# A minibinder for transcription elongation factor GreA

Our target is GreA from Thermodesulfobium: MKEIINLTQEGYDRLKNELEYLRDVKLKEISERIQEAKDFAEDFGNLEYEEAKSEQAMVLARVNELEAQLSNARIIDKDKIEISRVGIGCKVVVKDLNKKTIKEYTILEPIEADPVNGKISFQSPVGKALFGKQVGDEVTVHTPGGQTIKLKVVSIERA

We start from this binder: MKSVNEFAEEARAILSEEHPEQLEEFEELYFVQFGPDGSEEKSGDNYRIFREIAEYFYDLQMRKSKALRRLLKSLQ

Every structure and outcome here is a computed prediction, with nothing measured at the bench.

## Around the target's Pro115 and Pro144 loops

With arginine in place of the binder's Gln33 and phenylalanine in place of its Arg48, predicted affinity falls sharply. Originally, Gln33 rests on the target's Pro115, and Arg48 hydrogen-bonds to the target's backbone at Pro110, Ile111 and Ala113. Phenylalanine cannot make those bonds, but the variant has no reliable pose, and either substitution could be responsible.

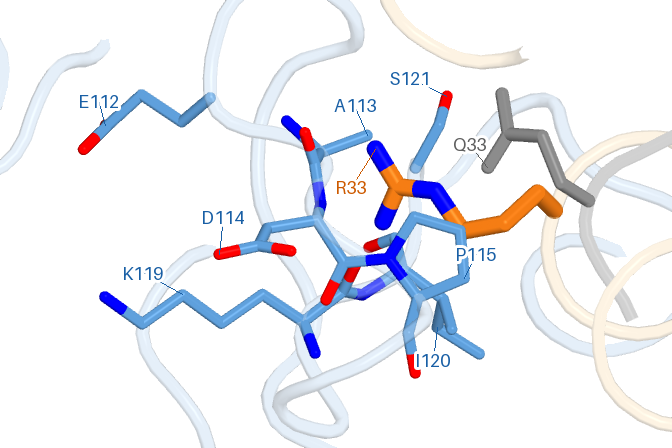
Arginine in place of Gln33, overlaid on the earlier pose near target Pro115 and Lys119, with the old side chain gray, the new orange and target residues blue. The close-ups each come from a single predicted structure, whose polar contacts are dashed; some don't hold up in repeat predictions, and the text doesn't count them.

Given isoleucine in place of Pro36 and serine in place of Gly44, the binder is expected to bind better. Isoleucine keeps proline's contacts with the target's Thr143 and Pro144, while serine newly brushes the target's Arg62 and Glu65. These small differences don't clearly explain the gain. Both substitutions enter the parent sequence, the best design so far, on which we build.

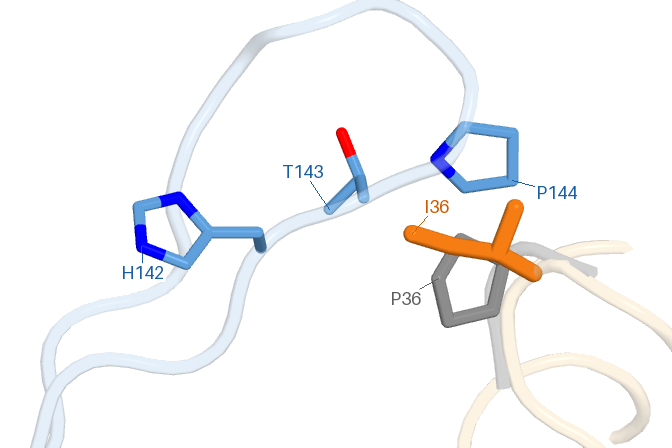
Isoleucine in place of Pro36, beside target Thr143 and Pro144.

The model suggests that glycine in place of Glu28 and valine in place of Arg48 leave affinity far lower. Salt bridges to the target's Lys99 and Lys103 vanish, along with arginine's bonds to the target backbone. The binder's Asp45 finds new partners, apparently without making up the loss.

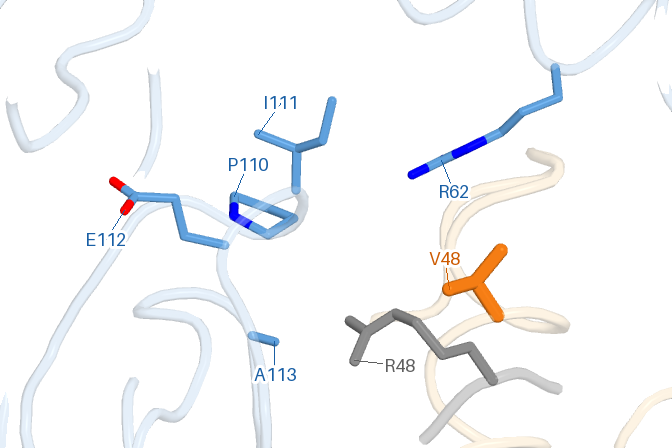
Valine in place of Arg48, with target Arg62, Pro110, Ile111 and Ala113.

The variant with glutamine in place of Phe31 and methionine in place of Glu52 has higher predicted affinity than the parent sequence. Glutamine retains part of the ring's footprint, the target's Thr143 and Ile149. Glu52 sits near the target's similarly charged Asp114, whereas neutral methionine packs against Asp114 and Pro115. Relief of that repulsion may contribute, and we carry both substitutions forward.

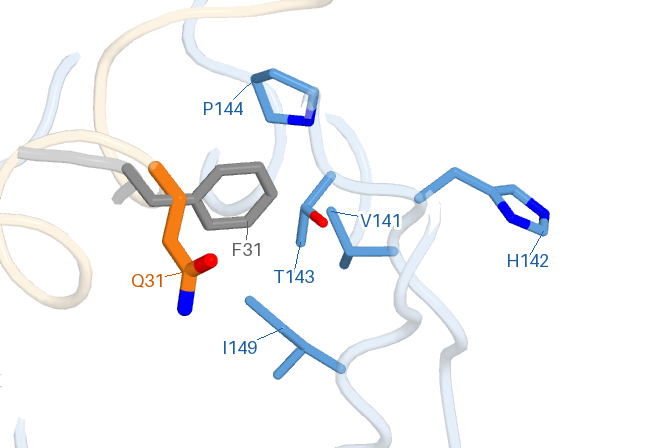
Glutamine in place of Phe31, near target Thr143, Pro144 and Ile149.

## The target's Lys99, Val126 and Ile111

With aspartate in place of Glu28 and methionine in place of Ile53, computed affinity stays about level. Aspartate still pairs with the target's Lys99, and methionine takes over isoleucine's contact with the target's Pro115. Charge and nonpolar character are preserved, which may explain the tolerance. We keep the parent sequence.

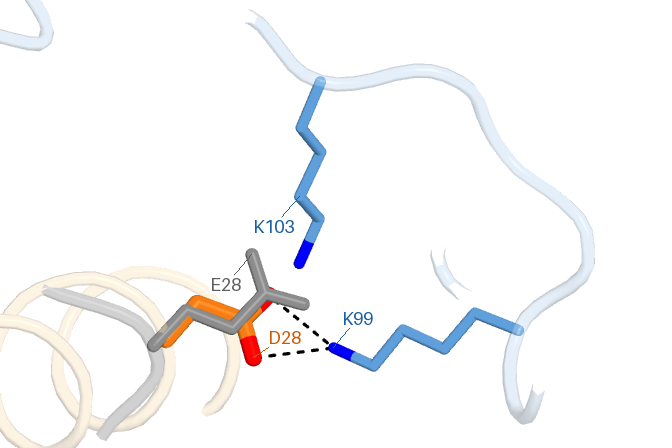
Aspartate in place of Glu28, with target Lys99 and Lys103.

Put arginine in place of Glu24 and tryptophan in place of Val32, and the binder is predicted to bind much worse. In the parent sequence, Glu24 pairs with the target's Lys99, and Val32 nestles among the target's Tyr105, Ile120 and Val126. Charge reversal and crowding are both plausible causes, though we have no dependable pose to inspect.

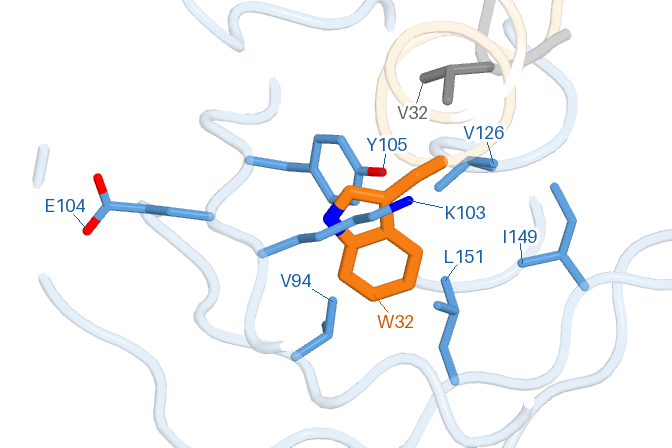
Tryptophan in place of Val32, overlaid on the earlier pose near target Tyr105, Val126 and Ile149.

Modelling suggests that valine in place of Gly35 and lysine in place of Arg48 leave affinity much lower. The binder's placement becomes uncertain. Lysine keeps the charge but lacks arginine's broad array of hydrogen-bond donors for the target backbone. Valine, meanwhile, could strain a binder loop that glycine lets bend.

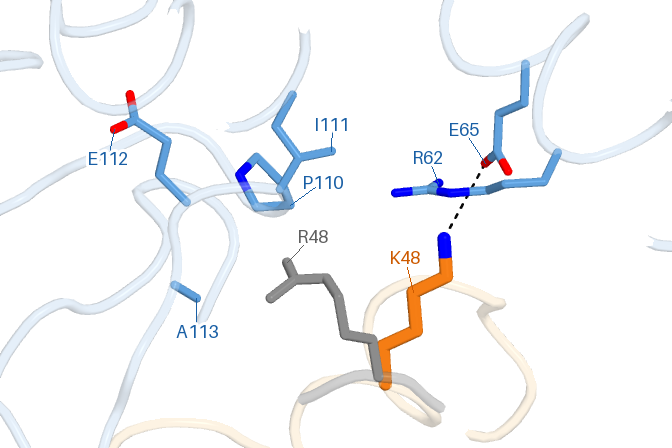
Lysine in place of Arg48, near target Pro110, Ile111 and Ala113.

For threonine in place of Val32 and alanine in place of Phe34, predicted affinity is lower than the parent sequence's. Threonine keeps the target's Val126 but trades its Tyr105 and Ile120 for Ile149, and alanine loses light contact with the target's Pro125 and Pro144. A hydroxyl may suit this nonpolar patch poorly, or the missing ring may matter.

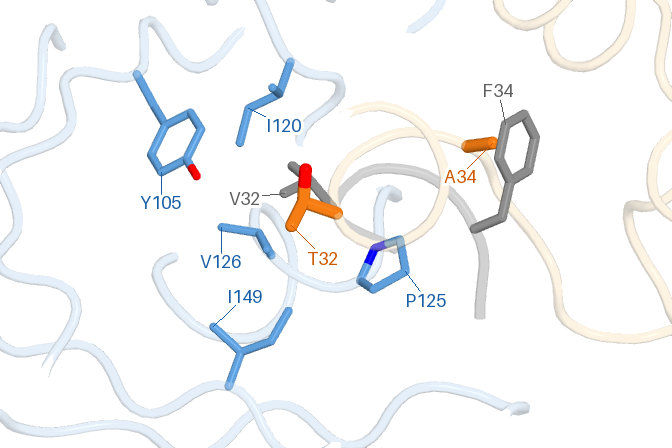
Threonine in place of Val32 and alanine in place of Phe34, with target Tyr105, Pro125 and Val126.

## Along the target's surface from Lys99 to Pro125

If we put phenylalanine in place of Gln33 and arginine in place of Ile49, affinity is expected to drop steeply. Gln33 hydrogen-bonds to the target's Lys119 backbone, and Ile49 lies against the target's Ala113 and Pro115. No trustworthy pose emerges, so we can only suspect the lost bond or a charge on nonpolar surface.

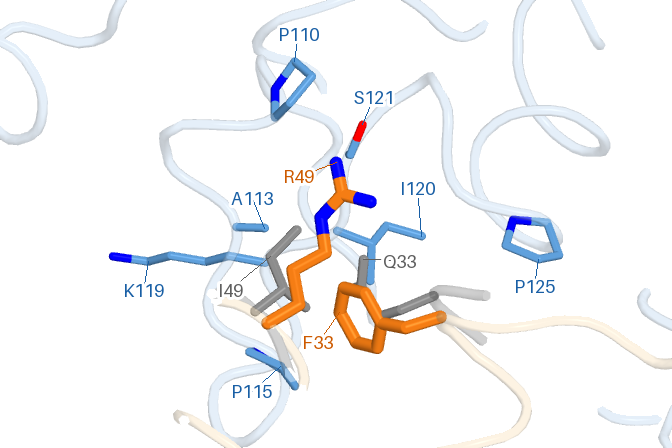
Phenylalanine in place of Gln33 and arginine in place of Ile49, near target Ala113, Pro115 and Lys119.

With aspartate in place of Glu28 and asparagine in place of Phe34, predicted binding is far weaker. The variant cannot be placed with confidence. We have seen this aspartate tolerated, so suspicion falls on losing Phe34. That ring only grazes the target's Pro125 and Pro144; perhaps it supports the binder's own shape.

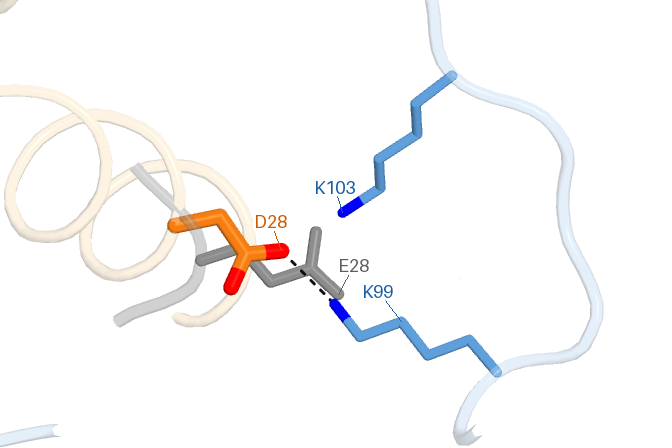
Aspartate in place of Glu28, near target Lys99 and Lys103.

The model indicates that isoleucine in place of Glu28 and alanine in place of Ser44 lower affinity. Isoleucine gives up the salt bridge to the target's Lys99, and alanine loses the hydrogen bond serine now makes to the target's Glu65. Either polar contact could matter.

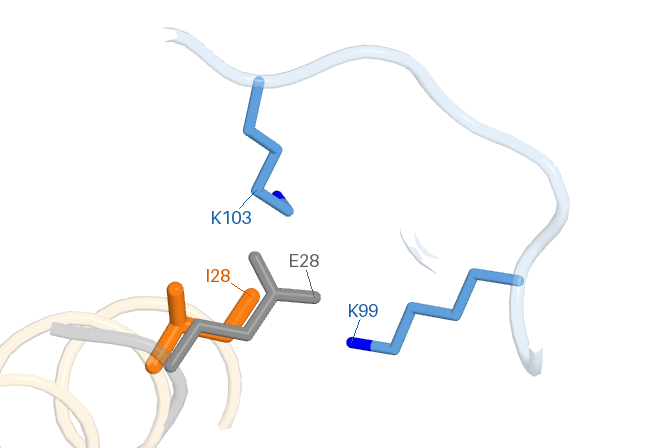
Isoleucine in place of Glu28, beside target Lys99 and Lys103.

The variant with alanine in place of Glu24 and tryptophan in place of Leu29 falls far below the parent sequence in computed affinity. Alanine cannot pair with the target's Lys99, and tryptophan may be too bulky where leucine meets the target's Val116. Without a credible pose, this remains inference.

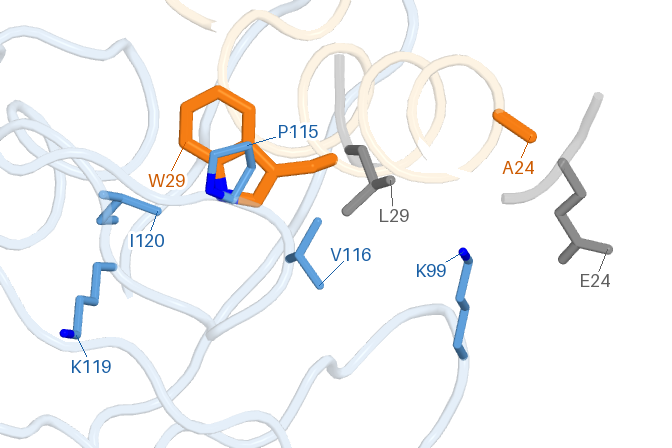
Tryptophan in place of Leu29 and alanine in place of Glu24, with target Lys99 and Val116.

With tyrosine in place of Gln33 and isoleucine in place of Gly35, affinity is predicted to decrease. Tyrosine touches more of the target, adding Tyr105 and Gly118, but loses the bond to its Lys119 backbone. Isoleucine, like glycine, only skims the surface. The binder's Leu29 and Val32 both lose some packing, so the added bulk may displace its neighbours.

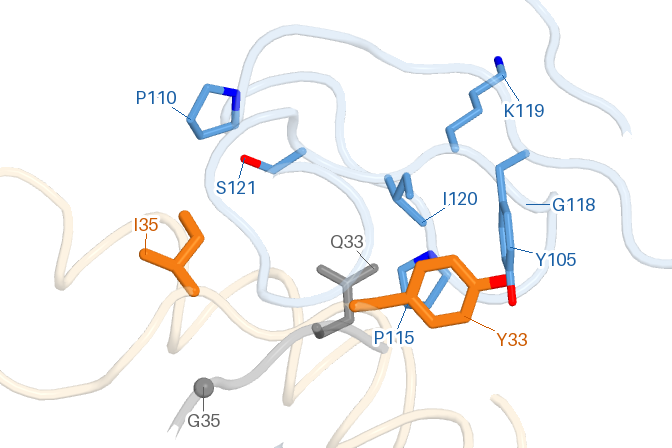
Tyrosine in place of Gln33 and isoleucine in place of Gly35, near target Tyr105, Pro110 and Lys119.

Given arginine in place of Glu28 and leucine in place of Ile49, the binder is expected to bind much worse. Leucine keeps isoleucine's partners, the target's Ala113 and Pro115. Arginine loses the bridge to the target's Lys99 and approaches its positively charged Lys103. Repulsion is a reasonable guess, though this variant doesn't isolate it.

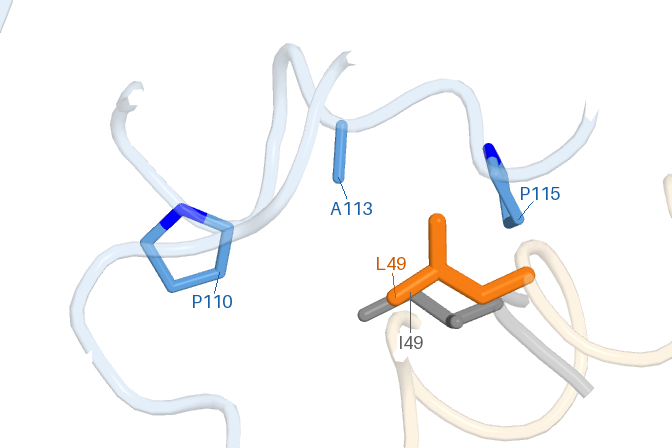
Leucine in place of Ile49, beside target Ala113 and Pro115.

The model suggests that alanine in place of His19 and asparagine in place of Gln33 leave affinity higher. Position 19 makes no lasting target contact either way. The shorter asparagine touches the target only lightly and gives up the bond to its Lys119, while the binder's Val32 switches its backbone hydrogen bond from the target's Ser124 to the backbone of Val126. Perhaps the helix seats better. Both substitutions join the parent sequence.

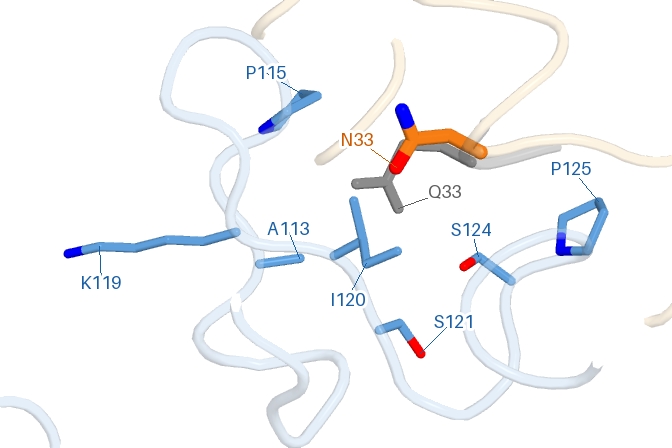
Asparagine in place of Gln33, with target Pro115, Ile120, Ser124 and Pro125.

## Beside the target's Thr143 and Asp114

For lysine in place of Tyr30 and glutamine in place of Phe34, predicted affinity is far below the parent sequence's. Lysine loses a glancing contact with the target's Pro144, glutamine keeps the ring's faint contacts, and the binder's Val32 loses its new backbone bond. The direct contacts explain little; these aromatics may brace the binder internally.

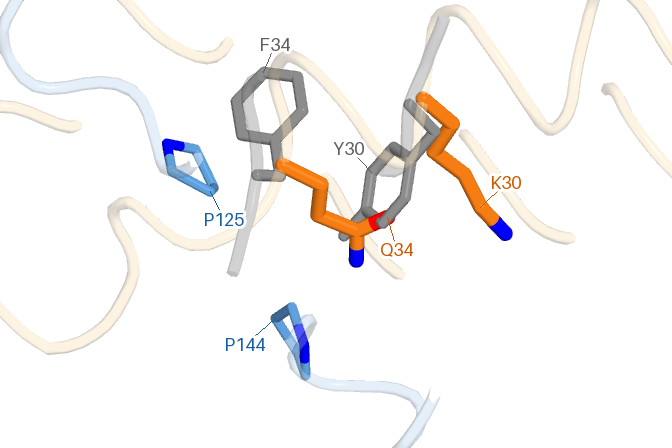
Glutamine in place of Phe34 and lysine in place of Tyr30, near target Pro125 and Pro144.

If we put phenylalanine in place of Glu28 and arginine in place of Gln31, modelled affinity decreases. On the target, phenylalanine trades the Lys99 salt bridge for packing against Lys103, and arginine trades Ile149 for a hydrogen bond to Gln147. The binder's Val32 also loses contacts, so the new interactions apparently fail to compensate.

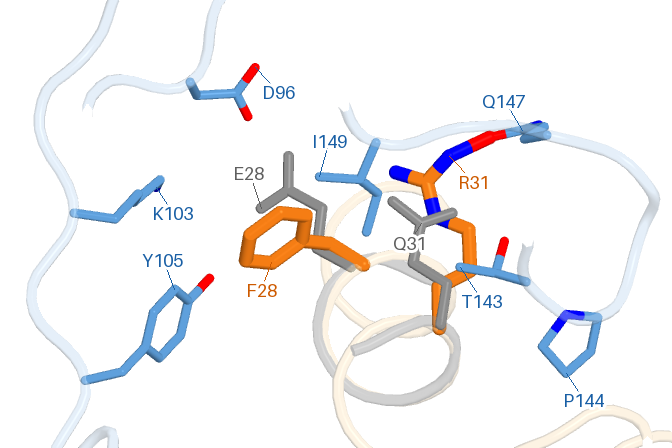
Arginine in place of Gln31 and phenylalanine in place of Glu28, with target Lys103, Thr143 and Gln147.

With serine in place of Glu40 and leucine in place of Met52, the binder is predicted to bind about equally well. Position 40 has no stable target contact before or after. Leucine keeps the target's Pro115 but leaves its Asp114, suggesting that touching this acid is dispensable. The parent sequence stands.

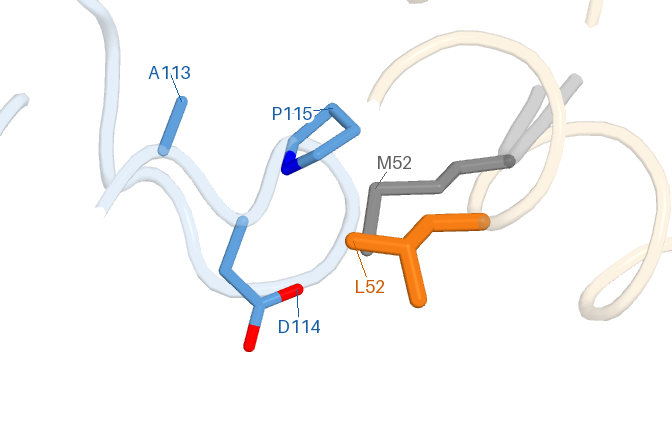
Leucine in place of Met52, beside target Asp114 and Pro115.

## The whole interface

Our best design, predicted to bind far better than the start, carries Ala19, Gln31, Asn33, Ile36, Ser44 and Met52: MKSVNEFAEEARAILSEEAPEQLEEFEELYQVNFGIDGSEEKSSDNYRIFRMIAEYFYDLQMRKSKALRRLLKSLQ

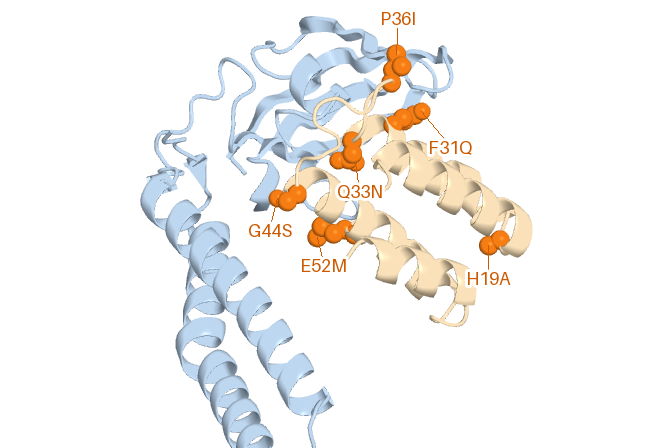
The final complex, with the target pale blue, the binder pale orange and side chains that differ from the start as orange spheres.

So what does GreA want? The predictions favor a compact nonpolar side chain at binder position 32, against the target's Tyr105, Ile120 and Val126. They favor arginine at 48, bonding to the target backbone at Pro110 and Ile111, and an acid at 28, facing the target's Lys99. The binder's Leu29, Ile49, Met52, Ile53 and Tyr56 give the target's Ala113 to Val116 loop a largely hydrophobic cover, with leucine apparently acceptable at 52. Around these, the favored binder has glutamine at 31, a small amide at 33 and isoleucine at 36, and it retains Phe34 and Gly35.

Because substitutions come in pairs, individual blame stays tentative. Still, the predictions lean against large aromatics at 29, 32 or 33, against positive charge at 28 or 49, and against an acid beside the target's Asp114.